The target was a 4Fe-4S dicluster domain-containing protein from Thermodesulfobacteriota.

Target sequence: MKILTVDERRCTGCRMCELVCSVRHEKAADPARARIQVVKWEERGVYLPMVCHQCEDAPCAAVCPVNAIGRDEELGRVKTDHDLCIGCRACVSACPFGALGFHEERGRTLRCDLCHGDPTCVKFCETRALRYEEPDRVVAERRREAAARLRQIHPLQGDHPWP

Starting minibinder: GPFDEAKKIKSKKGRKKAIKEKLDETEDPEIKRIMNRLVDEGNNLDYMIDFISNAYRLLQRGHDPEPIEEFIDELLAAQ

Predicted structure:
Amino acid sequence: MKILTVDERRCTGCRMCELVCSVRHEKAADPARARIQVVKWEERGVYLPMVCHQCEDAPCAAVCPVNAIGRDEELGRVKTDHDLCIGCRACVSACPFGALGFHEERGRTLRCDLCHGDPTCVKFCETRALRYEEPDRVVAERRREAAARLRQIHPLQGDHPWP
Amino acid sequence: GPFDEAKKIKSKKGRKKAIKEKLDETEDPEIKRIMNRLVDEGNNLDYMIDFISNAYRLLQRGHDPEPIEEFIDELLAAQ
């Protein structure tokens, strides 16, 4: 099962993900209504794409007073049953990642749906800060990147056998 | 970016014209065709000009054009 991951170290803040997401879902170039939002992380001086993590033990589901939020086993998506939803926005407040928006005119949450298994935002992410991959490939890739950074910081010092 | 001067123009028609004039300098006919299509179908050039600039750079670097053409198809379907 693929997951959508964020490597903020690669993000340049270009915001193409916001634009393509809003066109796909809202049929308008309206980044404020995108289901992914890029924020500047002032403490680190970096940009961070904020998108639903599709949590297995979702805090948003736990706080829903009408139990309208469940999980789609096919794609591992968190979904809201709009026939049950009362529009209270408790889920928006409960998300520890700030990844849920709310469309006031439609009375509905704005949550990433993985574009039904074909995320548009990933296709436009030039630096591959956004990826849609199997979990084991994600872990392996992060390990390779960390090793490469360590070689740049500590290139062949002290214990390197030969030139 | 390649369209920074066009971004300064206040009218949408003027910006579109300036972008198209810049695209006329493009040597690759496939890049020119795709970019002219993107500019013609853009609903809001204010938001789209940064996207147009990034799409142009992606195409010039040899990236797969299919996601950009699919995006244009989505814009057409939305209109």

Nothing here was measured: all structures and effects on binding are computational predictions.

Under Y47→F/M48→S, the interface was predicted to become weaker. In the binder's fourth helix, Y47 had rested against the target's P31, and M48 against its L19. The mutant could not be placed reliably on the target. Losing a hydroxyl and a long nonpolar side chain may have loosened this edge of the site. The starting design remained the incumbent.

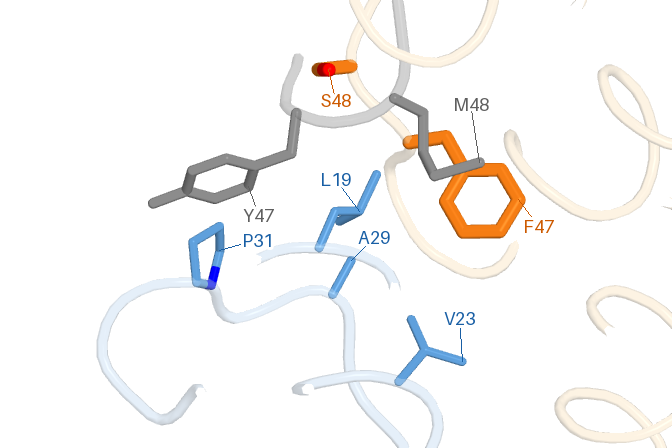
Y47→F/M48→S laid onto the earlier pose near target L19, V23, A29 and P31, with old side chains gray, new ones orange and target residues blue. Dashes in these pictures mark polar contacts in a single prediction; the text follows the consensus of the predictions, so the two can differ.

F51→S/L58→Q was predicted to be unfavorable for binding. Also in helix 4, F51 had covered the target's M16, L19, V20 and F124, while L58 lay against its E126. No dependable pose emerged, plausibly because a small polar serine could not cover that hydrophobic patch, though glutamine may have contributed.

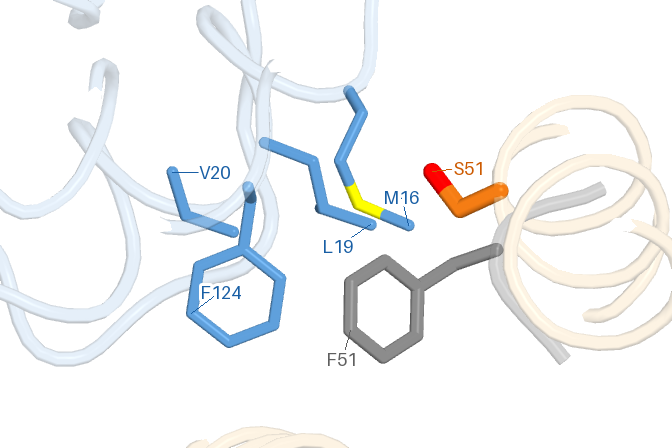
F51→S with target M16, L19, V20 and F124.

The computed verdict on N44→L/E74→D was strongly beneficial. In helix 5, E74 had touched the target's R24 and formed a salt bridge with its K27. The shorter aspartate paired with both basic residues and also met the target's V23. Binder position 44, in a loop, made no lasting target contact as either residue, so the contacts could not explain any part it played. This mutant became the incumbent.

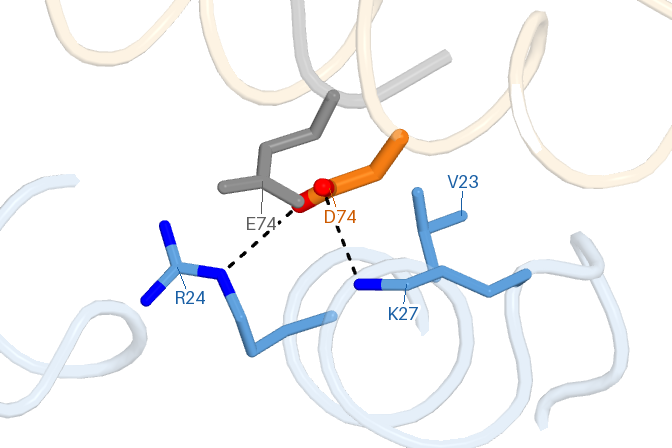
E74→D with target V23, R24 and K27.

With L58→M/A78→L, the modelled interface became much stronger. In the incumbent, L58 had touched only F124 on the target, and methionine reached M16 as well. Near the end of helix 5, leucine kept alanine's contact with the target's K27 and added A28. The binder's H63 gained a hydrogen bond to the target's E126, while D74 lost its bridge to K27. Wider nonpolar coverage could explain the gain, and both mutations were carried forward.

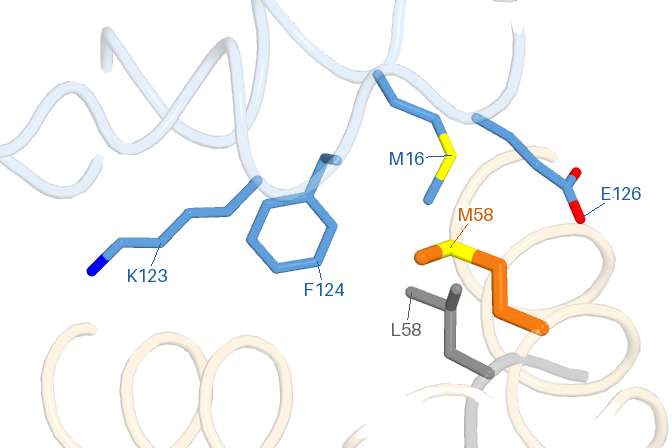
L58→M with target M16, K123, F124 and E126.

R57→N/L75→M was predicted to be highly unfavorable. R57, in helix 4, had formed a salt bridge with the target's E126, but the short, neutral asparagine held no steady contact. In helix 5, M75 kept leucine's contact with the target's V23 and added A29. The lost charge pair seemed the likelier cause.

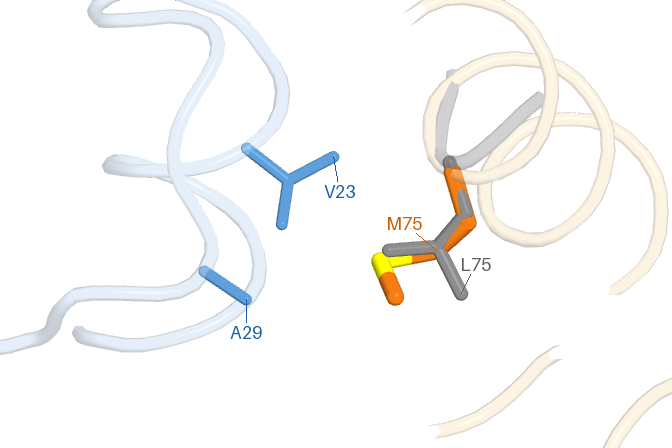
L75→M with target V23 and A29.

The F51→L/M58→L mutant was judged strongly detrimental to predicted binding. L51 still met the target's M16 and F124 but no longer reached L19 or V20, and L58 traded M16 for E126. The binder also lost M48's contact with L19 and two hydrogen bonds, from Y47 to the A29 backbone and from H63 to E126. Leucine was probably too small to replace the ring at 51.

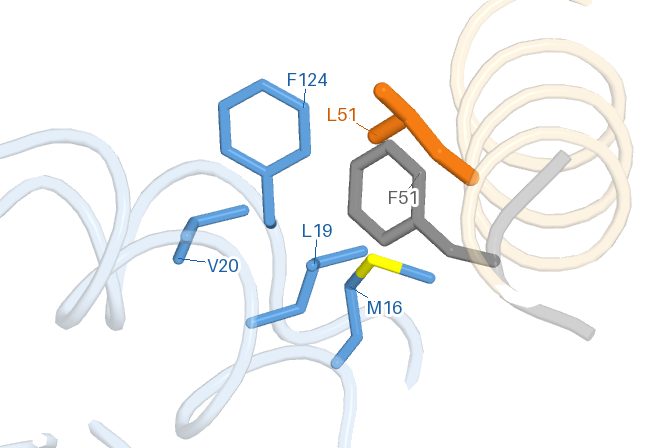
F51→L with target M16, L19, V20 and F124.

Under F51→V/L75→F, the interface was expected to become much weaker. The mutations shrank the side chain over the target's hydrophobic patch and enlarged the one against its V23. No trustworthy pose was found, so a cavity at 51 and crowding at 75 both remained possible.

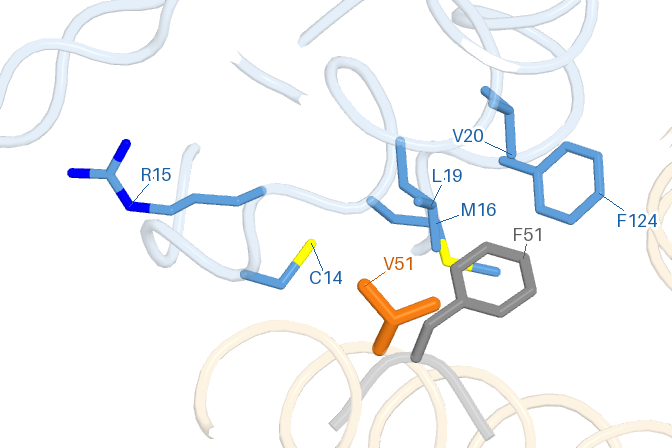
F51→V with target C14, R15, M16, L19, V20 and F124.

M58→L/D74→E, which restored two starting residues, was computed to be favorable. L58 lay against the target's F124 and E126, giving up M16. D74 had by then been bridging only to the target's R24, whereas the longer glutamate paired with both R24 and K27. The binder's N54 and R61 gained hydrogen bonds to the target backbone at F124 and E126, respectively, and its F71 reached R24. These gains apparently outweighed the loss of Y47's hydrogen bond to A29, its contact with P31, and M48's contact with L19. The mutant became the incumbent, and its tolerance of L58 pointed to F51→L as the problem in the earlier pair.

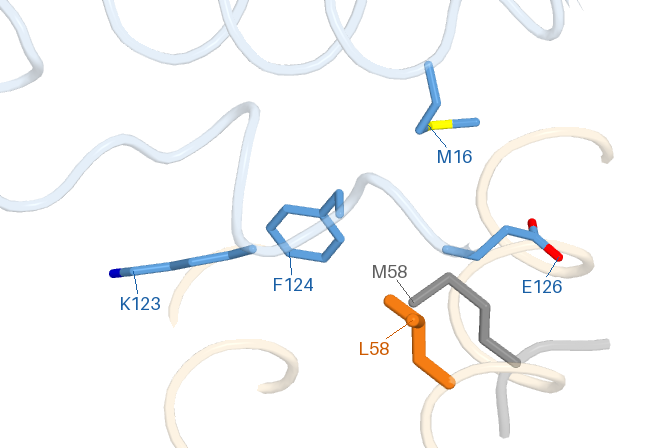
M58→L with target M16, K123, F124 and E126.

The prediction for F51→V/R61→Y was strongly detrimental. Where F51 had covered the target's M16, V20 and F124, valine only grazed L19. R61, in helix 4, had held the target's E126 by a salt bridge and a backbone hydrogen bond, but the uncharged tyrosine made no persistent contact. Either loss could have been costly.

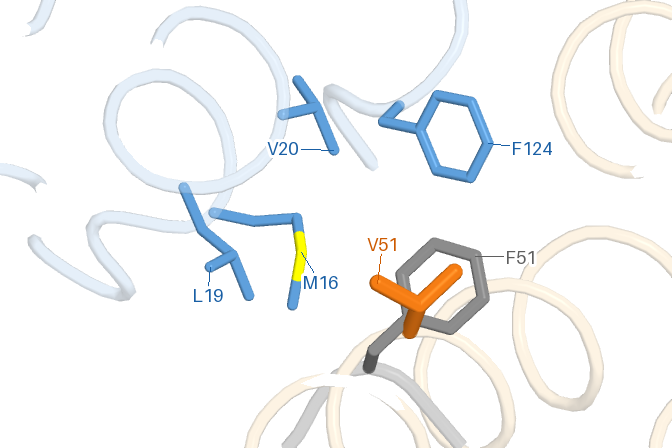
F51→V with target M16, L19, V20 and F124.

With Y47→Q/R57→H, the predicted interface became far weaker. Y47 had lain against the target's L19 and A29, and glutamine kept only L19. H57 still touched the target's E126, but a hydrogen bond replaced the salt bridge. As histidine is mostly neutral, this again suggested a need for positive charge at 57, although the ring at 47 was lost too.

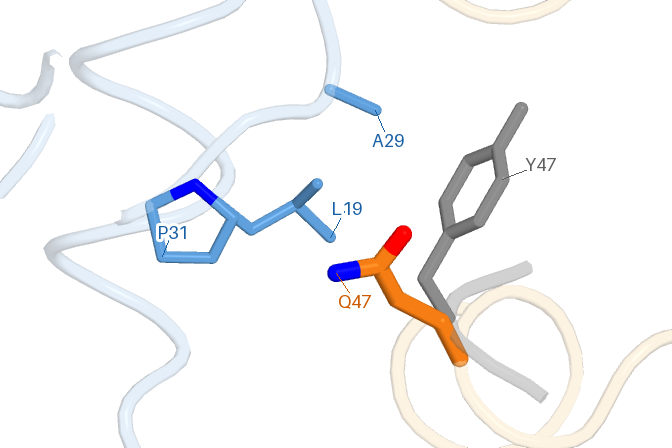
Y47→Q with target L19, A29 and P31.

P67→A/E74→R was modelled as very unfavorable. P67, in helix 5, had only brushed the target's K123 and F124, whereas E74 had paired with its R24 and K27. The mutant had no reliable pose. Arginine facing two positive side chains would probably have been repelled.

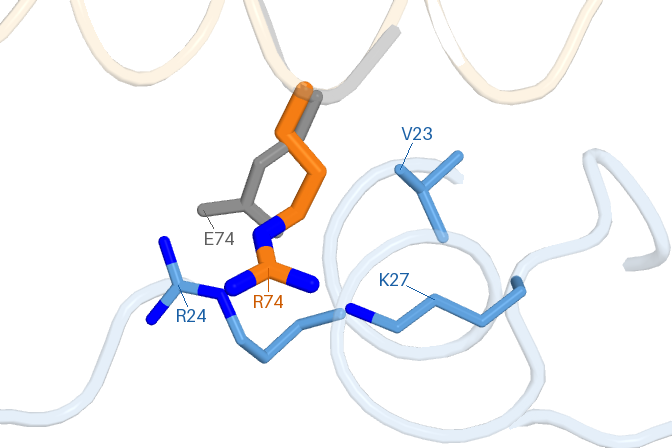
E74→R laid onto the earlier pose, with target V23, R24 and K27.

The computed verdict on E74→V/L78→V was highly detrimental. Valine at 74 could form neither salt bridge, and at 78 it offered less reach than the leucine that had spanned the target's V23, K27 and A28. Valine also suits helices poorly. With no convincing pose, these explanations remained inferences.

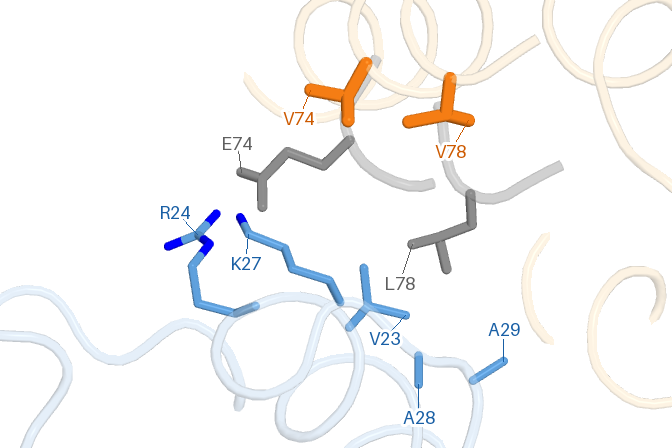
E74→V/L78→V laid onto the earlier pose, with target V23, R24, K27, A28 and A29.

Under N54→I/E74→K, binding was predicted to become much weaker. N54, in helix 4, had touched the target's M16 and hydrogen-bonded to its E126 and the backbone of F124. Isoleucine's side chain could not make those bonds, and lysine reversed the charge facing the target's R24 and K27. The complex could not be modelled with confidence.

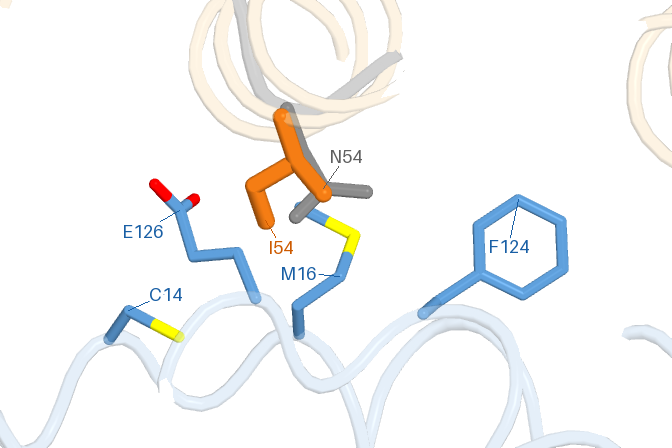
N54→I laid onto the earlier pose, with target C14, M16, F124 and E126.

Y47→L/F71→M was expected to be very unfavorable. F71, in helix 5, had spanned the target's V20, V23, R24, T120 and F124, and methionine let go of R24 and T120. L47 touched the target's P31 instead of L19 and A29, and the binder's L75 lost V23. The flexible methionine seemed a poor substitute for a broad ring, though the change at 47 may also have mattered.

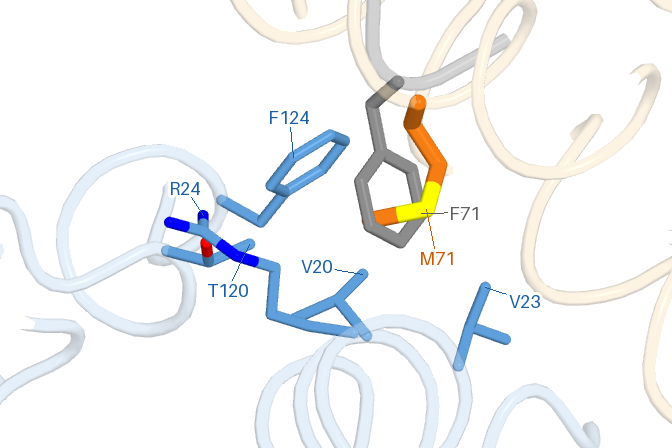
F71→M with target V20, V23, R24, T120 and F124.

The F71→I/L78→E mutant was rated strongly detrimental to modelled binding. Isoleucine likewise missed the target's R24 and T120. E78 touched its K27 without forming a salt bridge and gave up V23 and A28, suggesting that nonpolar bulk served better than charge here. The binder's N54 and R61 also lost their hydrogen bonds to the target backbone.

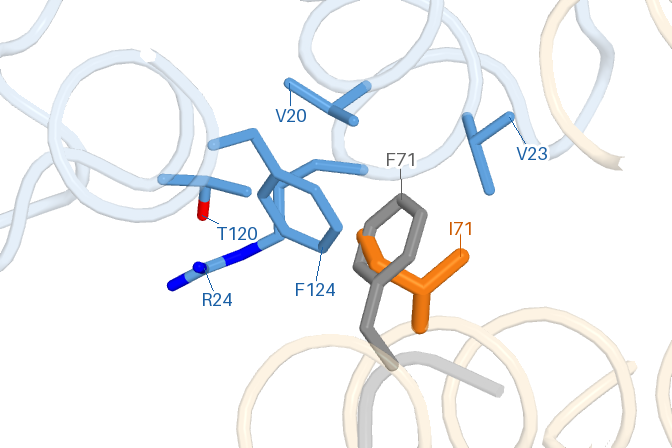
F71→I with target V20, V23, R24, T120 and F124.

With N54→D/F71→Q, the computed interface became far weaker. Aspartate replaced a hydrogen-bond donor with a negative charge beside the target's E126, and glutamine put a polar group where the ring had covered largely nonpolar surface. Either might explain why no credible pose was found.

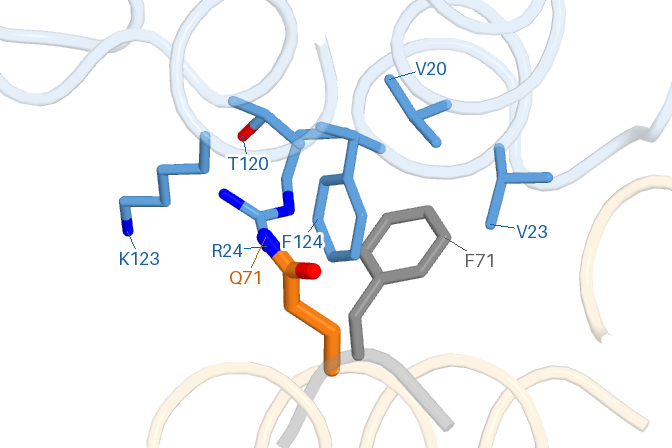
F71→Q laid onto the earlier pose, with target V20, V23, R24, T120, K123 and F124.

The best design was the incumbent established by M58→L/D74→E. It had a confidently modelled interface and was predicted to bind far better than the start, from which it differed only by N44→L/A78→L. Neither mutation was tested alone, and only L78 contacted the target steadily.

Final minibinder: GPFDEAKKIKSKKGRKKAIKEKLDETEDPEIKRIMNRLVDEGNLLDYMIDFISNAYRLLQRGHDPEPIEEFIDELLALQ

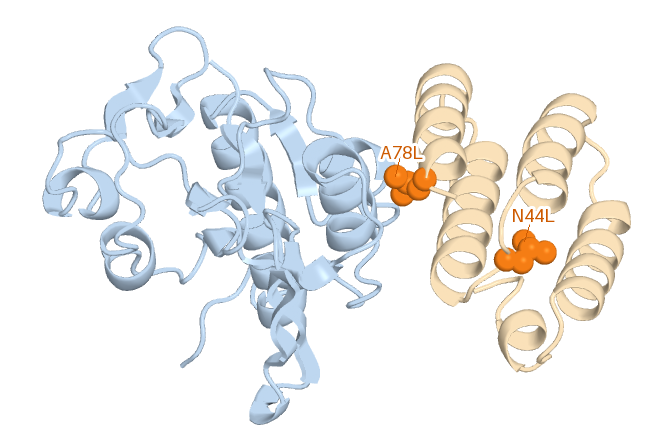
The final complex, with the target pale blue, the binder pale orange and side chains that differ from the start as orange spheres.

Although paired mutations left individual contributions uncertain, the predictions favored a hydrophobic center flanked by complementary charges. Phenylalanines at binder positions 51 and 71 covered the target's surface around M16, V20, V23 and F124, supported by Y47, L58, I68 and L75. Leucine at 78 extended that coverage to the target's K27 and A28. On one flank, the target's E126 was best met by arginines at 57 and 61 and a neutral hydrogen-bond donor, asparagine, at 54. On the other, its R24 and K27 called for an acid at 74, with glutamate preferred in the final setting. The predictions argued against smaller or polar replacements for the two phenylalanines, removing either arginine, an acidic or nonpolar residue at 54, a basic or nonpolar one at 74, and a short or acidic one at 78.